Designing an antibody Fv against V22_13980

A methionine on a helix of the target, the Planctomycetaceae nucleoid-associated protein V22_13980, sits among aromatic rings of the starting antibody. Acidic residues lie around it, and a glycine-rich loop runs nearby. All structures and binding changes here are computer predictions, not experimental observations.

Target, possibly one domain of the protein: MFKGLGDMAGLLKQAQEMQGKVRQMQSELEQLRVTGTAGAGMVTVEATGHQQVLSIQIDPSLLNDPDADMISELTVAAVNDALSKAKEASQERMSQLTGGLDMSSFGGLLGGMGGGN

Starting Fv: VH: EVQLQESGPSLVKPSQTLSLTCSVTGDSVTSEAWSWIRKFPGNKLEYMGYINYSGSPSYHPSLKSRISITRDTSKNQYYLQLNSVTTEDTATYYCASGFGKVWGAGTTVTVSS VL: DIVLTQSPATLSVTPGDSVSLSCRASQSVSFFLHWYQQKSHESPRLLIKYATKRVSGIPSRFSGSGSGTDFTLSINSVETEDFGMYFCQQSYGDILTFGGGTKLEIK

Folding the sequences together gives this model.
């Protein structure tokens, strides 16, 4: 592990660029919308890329012969589907972010900074 | 009594678009979700997708790039459009209510040169 | 996708026999499992919805049981009109799937 003023300046610049990319990703996830469904559309859920549920839409045909257990189970399925899709979208955006970086250089950067350990 | 009737071509050439119509009687096309299901040679069933009561479609992921399901509330009909067909799209096509509560009679579509 | 595995692939029986058809899901579908019959040259007919609920007009010799991942369609005293294909279907997930079917045929 070695340190120099030039190495430290390079490390700081790369950290700032990563911080900017992370902020961009977080903003993109706030605007992202995913849809989860269950029961051939009997329940539809909209969520954000941050896994926040925004709305639940229940097909009116469920109210013709209402069954609380059925509605609850379909809602759980649709919510979990939406949250799973949001998690996958978040993972894809993180992969694109890290795939656009020189991970060996960044790993060296982290190793240089972590060498104080 | 809800009744569903498929109509459209029985023969489509590869690379063309398959277009089918489902006419709904005895209920409104806006009262619930309405679906397209197909049965391949060899008895394999595939749920292709639906259009929900509010008019929003949902599709099987393997078809998402080339399928469209739409409706016309004034005619009480809904439609399947499948682009860029191949011989692997040869099947009997059914319209159905919801997950498959009521089915049409089915229409056999052959994709062949 | 939730995979539904039906067994056996073929059941050869004599009219009057009682039979059970199995459907196993790769993950829980709760009670959102449906059973269909399809005879030659006909469209599928819904027999049992939501694992256990027989559809109006379906003979009482048909019954469904199970929940979660393991489901059974029972036919007490098979009649000649019962021969044909039987499919299970789940509607719990966002992608609805069918089993591969069980053929019920005369011995």
């Amino acid at each position: 592990m070695f340190k120099g003023l030039g190495d430290m300046a390079g490390l700081l610049k790369q950290a700032q660029e990563m911080q900017g990319k992370v902020r961009q990703m977080q903003s993109e996830l706030e605007q992202l919308r995913v849809t989860g469904t269950a029961g051939a559309g009997m329940v539809t859920v909209e969520a954000t890329g941050h896994q926040q549920v925004l709305s639940i839409q229940i097909d009116p045909s469920l109210l013709n012969d209402p069954d609380a257990d059925m509605i609850s189970e379909l809602t759980v399925a649709a919510v979990n589907d939406a949250l799973s899709k949001a998690k996958e979208a978040s993972q894809e955006r993180m992969s694109q972010l890290t795939g656009g970086l020189d991970m060996s250089s960044f790993g060296g950067l982290l190793g240089g900074m972590g060498g104080g350990n | 009594e809800v009744q569903l009737q498929e109509s459209g071509p029985s023969l489509v050439k590869p690379s063309q678009t398959l277009s089918l119509t489902c006419s709904v009687t005895g209920d409104s096309v806006t009262s619930e979700a309405w679906s397209w299901i197909r049965k391949f040679p060899g008895n394999k069933l595939e749920y292709m997708g639906y259009i929900n009561y509010s008019g929003s479609p949902s599709y099987h992921p393997s078809l998402k790039s080339r399928i469209s399901i739409t409706r016309d509330t004034s005619k009480n009909q809904y439609y399947l459009q499948l682009n860029s067909v191949t011989t692997e799209d040869t099947a009997t096509y059914y319209c159905a209510s919801g997950f498959g509560k009521v089915w049409g009679a089915g229409t056999t579509v052959t994709v062949s040169s | 996708d939730i995979v539904l595995t039906q067994s056996p692939a073929t059941l050869s029986v004599t009219p009057g026999d009682s039979v059970s058809l199995s459907c196993r899901a790769s993950q829980s579908v709760s009670f959102f499992l449906h059973w269909y019959q399809q005879k030659s040259h006909e469209s599928p007919r819904l027999l049992i919805k939501y694992a256990t609920k027989r559809v109006s007009g379906i003979p009482s010799r048909f019954s469904g049981s199970g929940s979660g991942t393991d489901f059974t369609l029972s036919i007490n005293s098979v009649e000649t009109e019962d021969f044909g294909m039987y499919f299970c279907q789940q509607s719990y997930g966002d992608i609805l799937t069918f089993g591969g079917g069980t053929k019920l045929e005369i011995k």

Numbering is sequential along each chain. Antibody residues are marked heavy or light, and each candidate is compared with the baseline, the best design so far.

In the variant with leucine in place of heavy Phe99 and asparagine in place of light Lys53, predicted recognition of the target is far poorer. In the baseline, the phenylalanine rests on target Met42 and the lysine forms a salt bridge with target Asp67. The candidate yields no reliable pose, so its contacts are unknown and neither change can be singled out. The starting design remains the baseline.

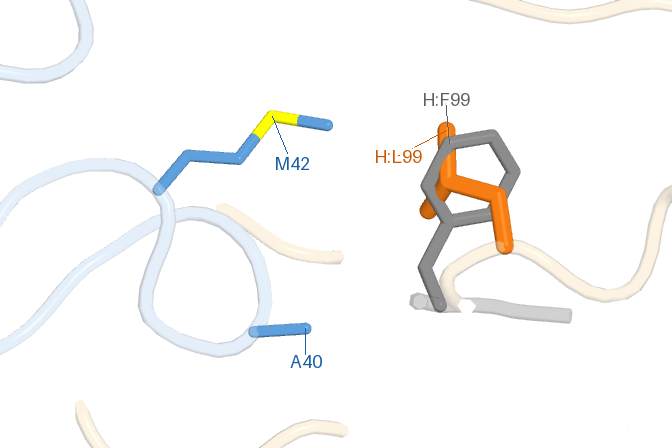
Leucine in place of heavy Phe99, overlaid on the earlier pose near target Ala40 and Met42, with the old side chain gray, the new orange and target residues blue. These views use one predicted model apiece and draw its polar contacts as dashes; the description keeps to bonds found in a majority of the models.

Leucine in place of light Phe32 is predicted to leave the Fv about as able to bind. The ring spans target Met70, Glu73 and Leu74, whereas leucine keeps only Leu74, and light Ser91 settles against target Gly39. A fairly large hydrophobic side chain seems sufficient here. The baseline keeps phenylalanine.

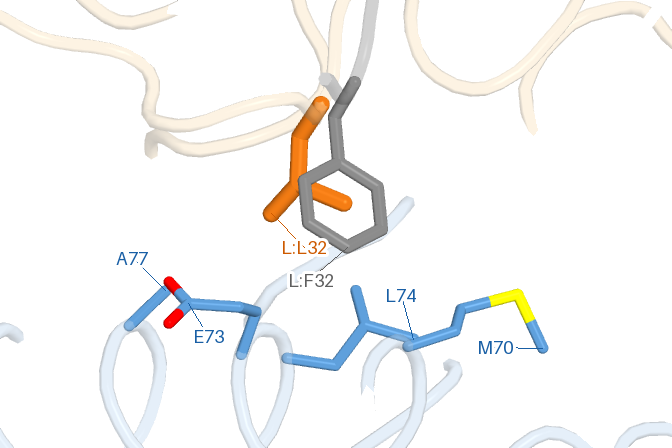
Leucine in place of light Phe32, with target Met70, Glu73, Leu74 and Ala77.

Put simply, serine in place of light Phe32 and asparagine in place of light Tyr50 make the modelled Fv stick less tightly. Serine only grazes target Glu73 and Leu74, while asparagine still meets Met70 and adds a hydrogen bond to Asp67. The pose shifts, and light Phe31 loses target Met70. New polar contacts apparently cannot repay the lost aromatic cover, and both changes are dropped.

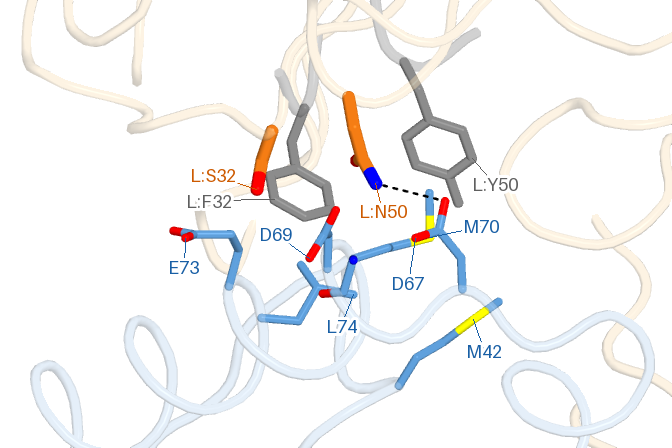
Serine in place of light Phe32 and asparagine in place of light Tyr50, near target Asp67, Met70, Glu73 and Leu74.

For arginine in place of light Phe31, the predicted binding outlook is positive. Phenylalanine lies against target Met70 and Glu73. Arginine keeps the Met70 contact and forms salt bridges with Asp67 and Glu73. Its long hydrocarbon stem and charged tip plausibly suit a hydrophobic spot rimmed by acids. This candidate becomes the baseline.

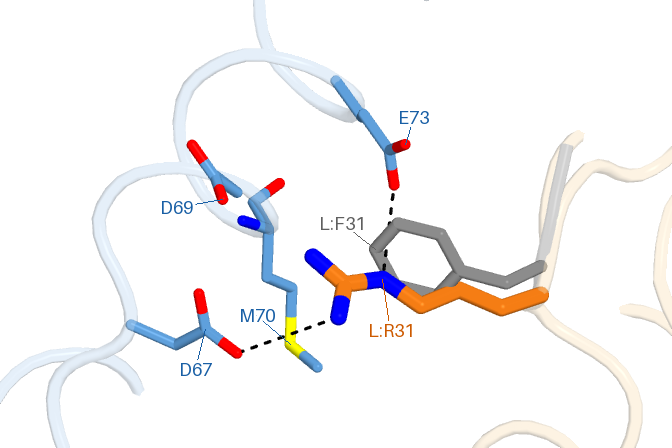
Arginine in place of light Phe31, with target Asp67, Asp69, Met70 and Glu73.

With arginine in place of heavy Glu32 and valine in place of light Ser91, computed recognition is poorer. Arginine leans on target Ser61, which glutamate only brushes. Valine keeps the backbone hydrogen bond to target Gly39, and light Leu96 also reaches that glycine. These contacts do not explain the decline. Neither change is kept.

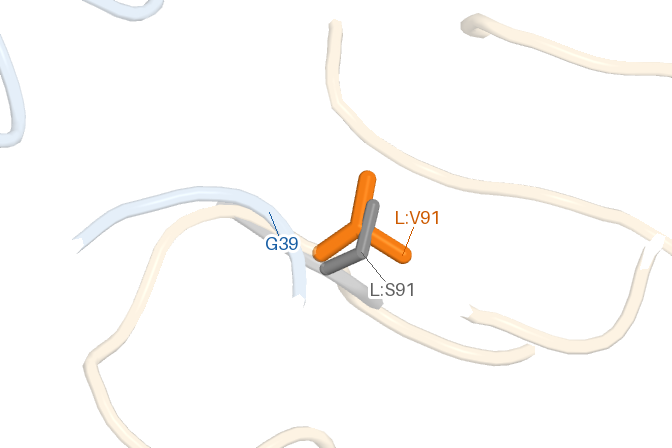
Valine in place of light Ser91, beside target Gly39.

Threonine in place of light Gly93 and glutamate in place of light Asp94 are expected to leave binding much as it is. Position 93 trades a faint contact with target Gly39 for one with Thr37. Glutamate preserves the salt bridge to target Lys85 and no longer presses against Asp81, though the like charges remain close. The baseline stands.

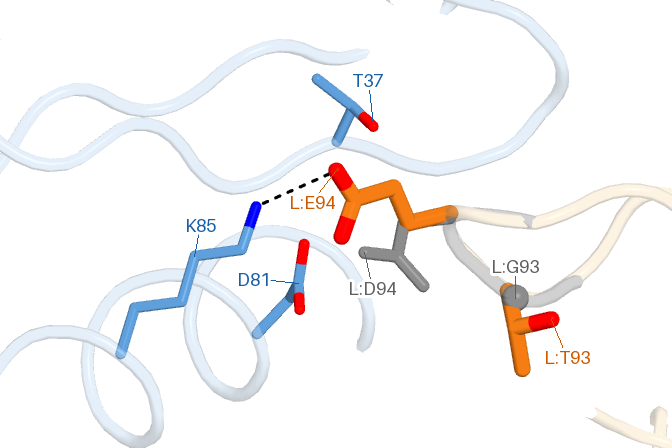
Glutamate in place of light Asp94 and threonine in place of light Gly93, with target Thr37, Asp81 and Lys85.

Lysine in place of light Asp94 makes the Fv stick far less tightly in the model. Reversing the charge ends the clash with target Asp81, but turns the salt bridge with Lys85 into a meeting of positive charges. Heavy Phe99 also loses target Met42. Lys85 appears to be the neighbor whose charge matters more, and the change is discarded.

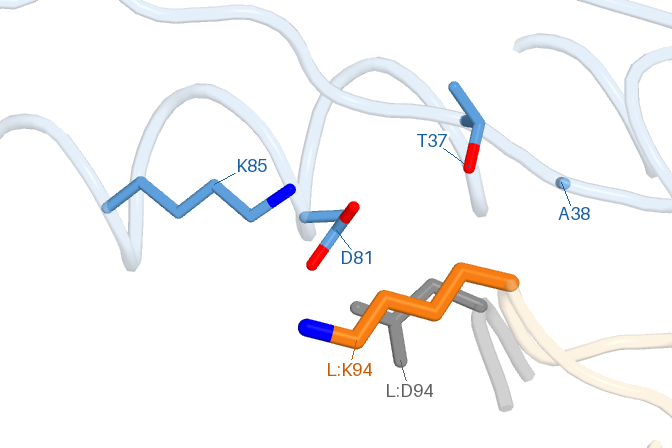
Lysine in place of light Asp94, with target Thr37, Ala38, Asp81 and Lys85.

For glutamate in place of light Asp94 with alanine in place of light Leu96, the computed outlook is favorable. Glutamate again pairs with target Lys85, while alanine gives up leucine's contact with Ala40. Heavy Tyr50 gains a hydrogen bond to target Thr37, and heavy Asn52 bonds to target Thr44 and Gln57. Less bulk may let the target seat differently, although this candidate alone cannot divide the credit. Both changes enter the baseline.

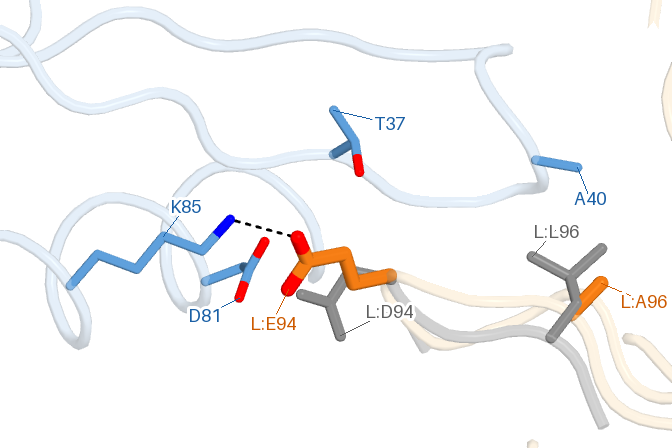
Glutamate in place of light Asp94 and alanine in place of light Leu96, with target Thr37, Ala40, Asp81 and Lys85.

In the candidate with glutamine in place of heavy Glu32 and asparagine in place of light Tyr92, predicted recognition is intact. Glutamine meets target Ser61 more fully. Light position 92 loses its contact with target Ala77 but, along with light Gly93, gains backbone bonding to target Gly39. The heavy chain loses hydrogen bonds to target Thr37 and Thr44 and its contact with Met42. Gains and losses seem to cancel, and the baseline is unchanged.

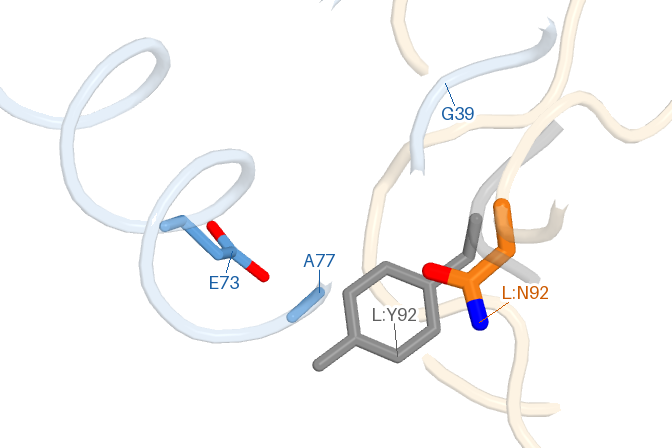
Asparagine in place of light Tyr92, with target Gly39, Glu73 and Ala77.

Alanine in place of light Ser91 is predicted to leave the Fv just as able to bind. The hydrogen bond to target Gly39 runs between backbones, so it survives removal of the hydroxyl, and heavy Tyr47 picks up target Ala40. Serine stays.

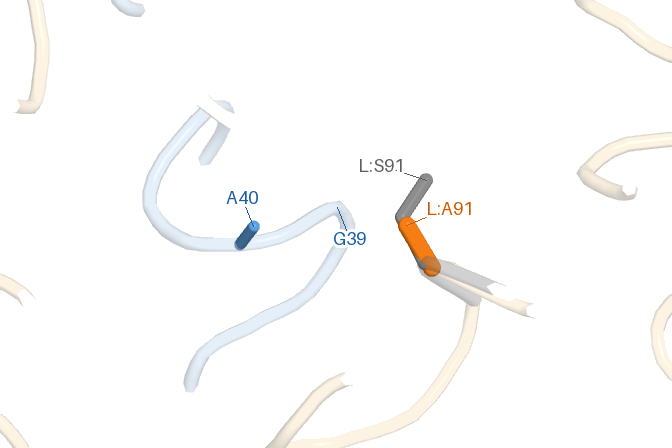
Alanine in place of light Ser91, with target Gly39 and Ala40.

Lysine in place of light Ser91 makes the modelled Fv stick about as before. Lysine lies against target Ala40, and the backbone bond to Gly39 passes to light Gly93. Heavy Phe99 gains target Ser61 and Leu62, while heavy Tyr50 and Asn52 lose hydrogen bonds to the target's strands. The interface seems to absorb a long, flexible side chain by rearranging. The change is not adopted.

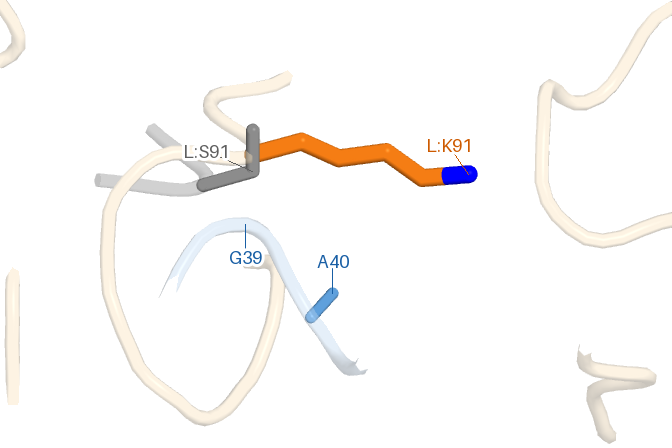
Lysine in place of light Ser91, with target Gly39 and Ala40.

For histidine in place of heavy Ser54, the predicted outlook is neutral. Serine's hydrogen bond to target Gln57 gives way to ring contact with the same residue, and heavy Tyr53 bonds to the backbone of target Ile58. The exchange looks even, so the baseline holds.

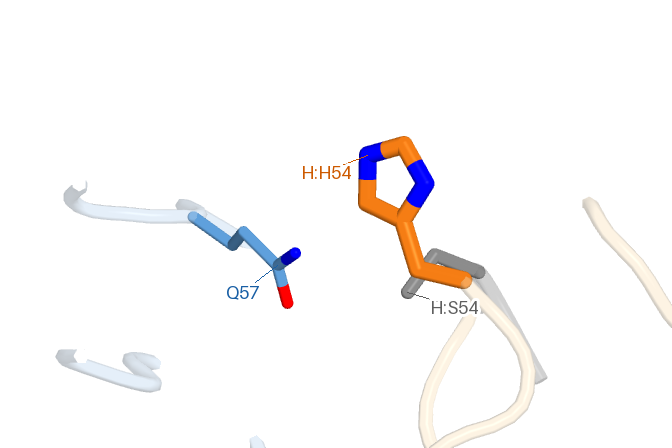
Histidine in place of heavy Ser54, beside target Gln57.

With glycine in place of heavy Asn52 and valine in place of light Phe32, modelled recognition is poorer. Glycine has no side chain to maintain the hydrogen bonds to target Thr44 and Gln57, and heavy Ser54 loses target Gln57 too. Valine reaches target Met70 and Leu74 but not Glu73. Both chains lose grip, so either change could be responsible, and neither is kept.

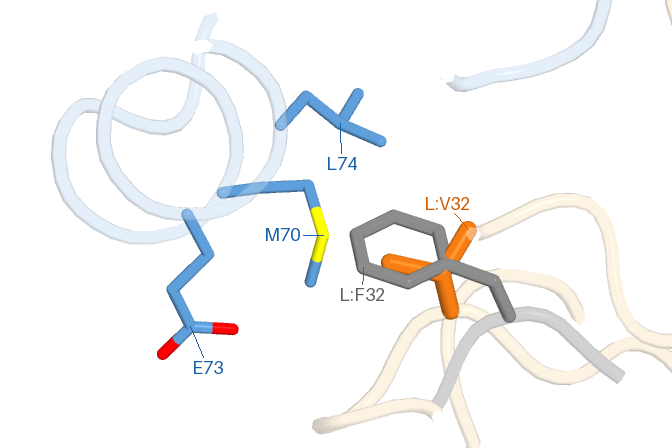
Valine in place of light Phe32, with target Met70, Glu73 and Leu74.

Methionine in place of light Lys53 is expected to leave binding essentially the same. In this baseline the lysine only skims target Asp67 and Met70, and methionine makes no lasting contact. With light Arg31 paired to target Asp67, the lysine's charge may be redundant. The baseline retains it.

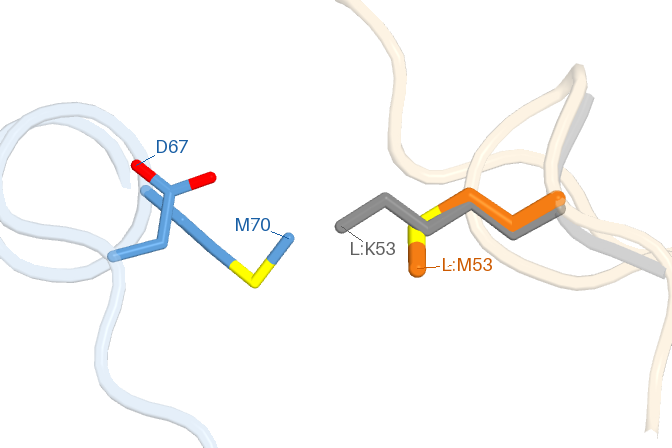
Methionine in place of light Lys53, with target Asp67 and Met70.

Isoleucine in place of heavy Ser31 and leucine in place of heavy Tyr53 make the Fv stick less tightly, by prediction. Position 31 stays marginal. The tyrosine covers the target from Gln57 through Pro60, whereas leucine reaches only the ends of that stretch, and heavy Asn52 loses its hydrogen bonds. The missing ring is a plausible cause, though not an isolated one. The pair is dropped.

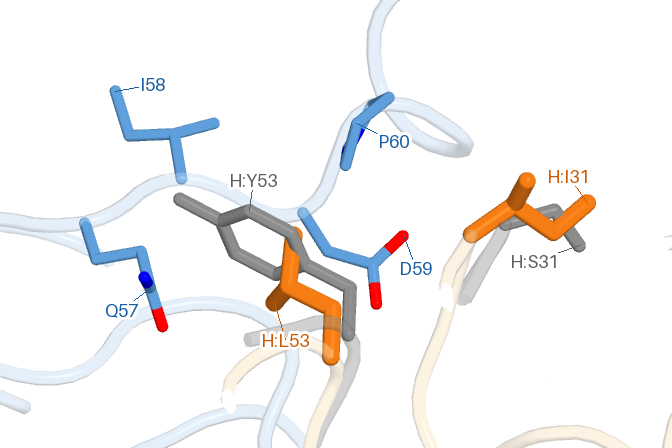
Leucine in place of heavy Tyr53 and isoleucine in place of heavy Ser31, with target Gln57, Ile58, Asp59 and Pro60.

For phenylalanine in place of heavy Tyr53, the computed outlook is neutral. It covers the same stretch, target Gln57 through Pro60, although heavy Asn52 loses its bond to target Gln57. This suggests that the flat ring matters more than the hydroxyl. Tyrosine stays.

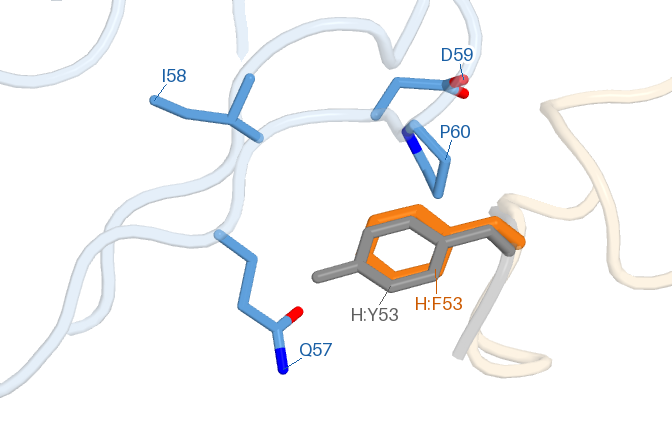
Phenylalanine in place of heavy Tyr53, with target Gln57, Ile58, Asp59 and Pro60.

With threonine in place of light Gly93, now as a lone change, predicted recognition is better. Glycine only brushes the target from Thr37 to Ala40. Threonine forms a backbone hydrogen bond with Ala40, and light Glu94 settles on target Thr37, while heavy Tyr50 and Asn52 give up bonds to the strands. A less flexible backbone may help hold the two loops together. The earlier candidate with light Thr93 and Glu94 differs only in retaining light Leu96 and showed no gain, which suggests that alanine there makes room for this fit. Threonine joins the baseline.

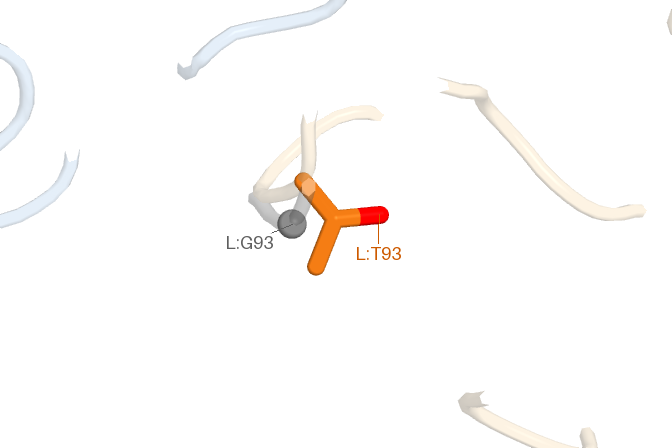
Threonine in place of light Gly93, with no target residue near enough to be drawn.

Arginine in place of heavy Glu32 and leucine in place of heavy Ala33 are predicted to leave the Fv about as able to bind. Position 32 still meets target Ser61. Leucine keeps the backbone hydrogen bond to target Asp59 and adds contact with Gly41, but heavy Tyr50 loses its bond to that glycine and heavy Phe99 loses target Met42. The added bulk seems only to trade contacts, and neither change is carried forward.

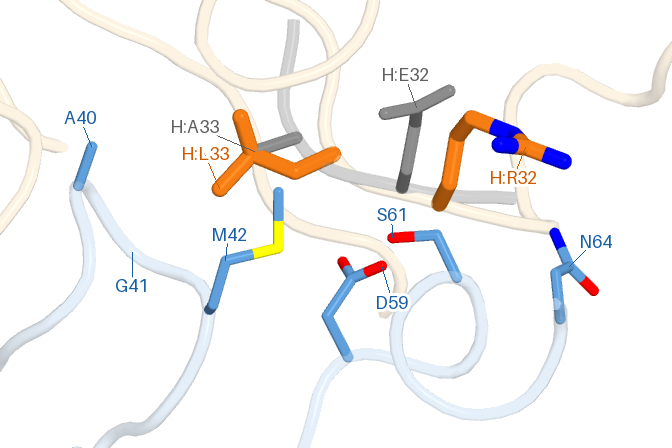
Leucine in place of heavy Ala33 and arginine in place of heavy Glu32, near target Gly41, Met42, Asp59 and Ser61.

The best design overall carries light Arg31, Thr93, Glu94 and Ala96, with the heavy chain unchanged. Its interface is modelled with confidence, and its predicted binding is far better than that of the start.

Final Fv: VH: EVQLQESGPSLVKPSQTLSLTCSVTGDSVTSEAWSWIRKFPGNKLEYMGYINYSGSPSYHPSLKSRISITRDTSKNQYYLQLNSVTTEDTATYYCASGFGKVWGAGTTVTVSS VL: DIVLTQSPATLSVTPGDSVSLSCRASQSVSRFLHWYQQKSHESPRLLIKYATKRVSGIPSRFSGSGSGTDFTLSINSVETEDFGMYFCQQSYTEIATFGGGTKLEIK

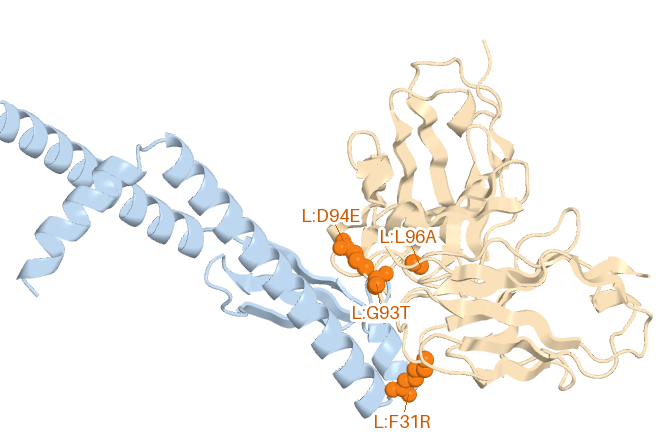
The whole final complex, with the target pale blue, the Fv pale orange and side chains that differ from the start as orange spheres.

On the target helix around Met70 and Leu74, the predictions favor a sizeable hydrophobic residue at light 32, with light Tyr50 alongside and arginine at light 31 to reach target Asp67 and Glu73. Opposite target Lys85 they favor an acid at light 94, despite nearby target Asp81. The target's Gly39 and Ala40 are held by backbone bonds from light 91 to 93, best with threonine at light 93 and small alanine at light 96. On the heavy chain, the favored design keeps Tyr50 against target Ala40 and Gly41, Phe99 against target Met42, and an aromatic ring at position 53 over target Gln57 through Pro60.

The clearest thing to avoid is lysine at light 94. The predictions also disfavor replacing the rings at light 32 and 50 together with small polar residues. Valine at light 32 or 91, glycine at heavy 52 and leucine at heavy 53 or 99 warrant caution, though each appears only alongside another change.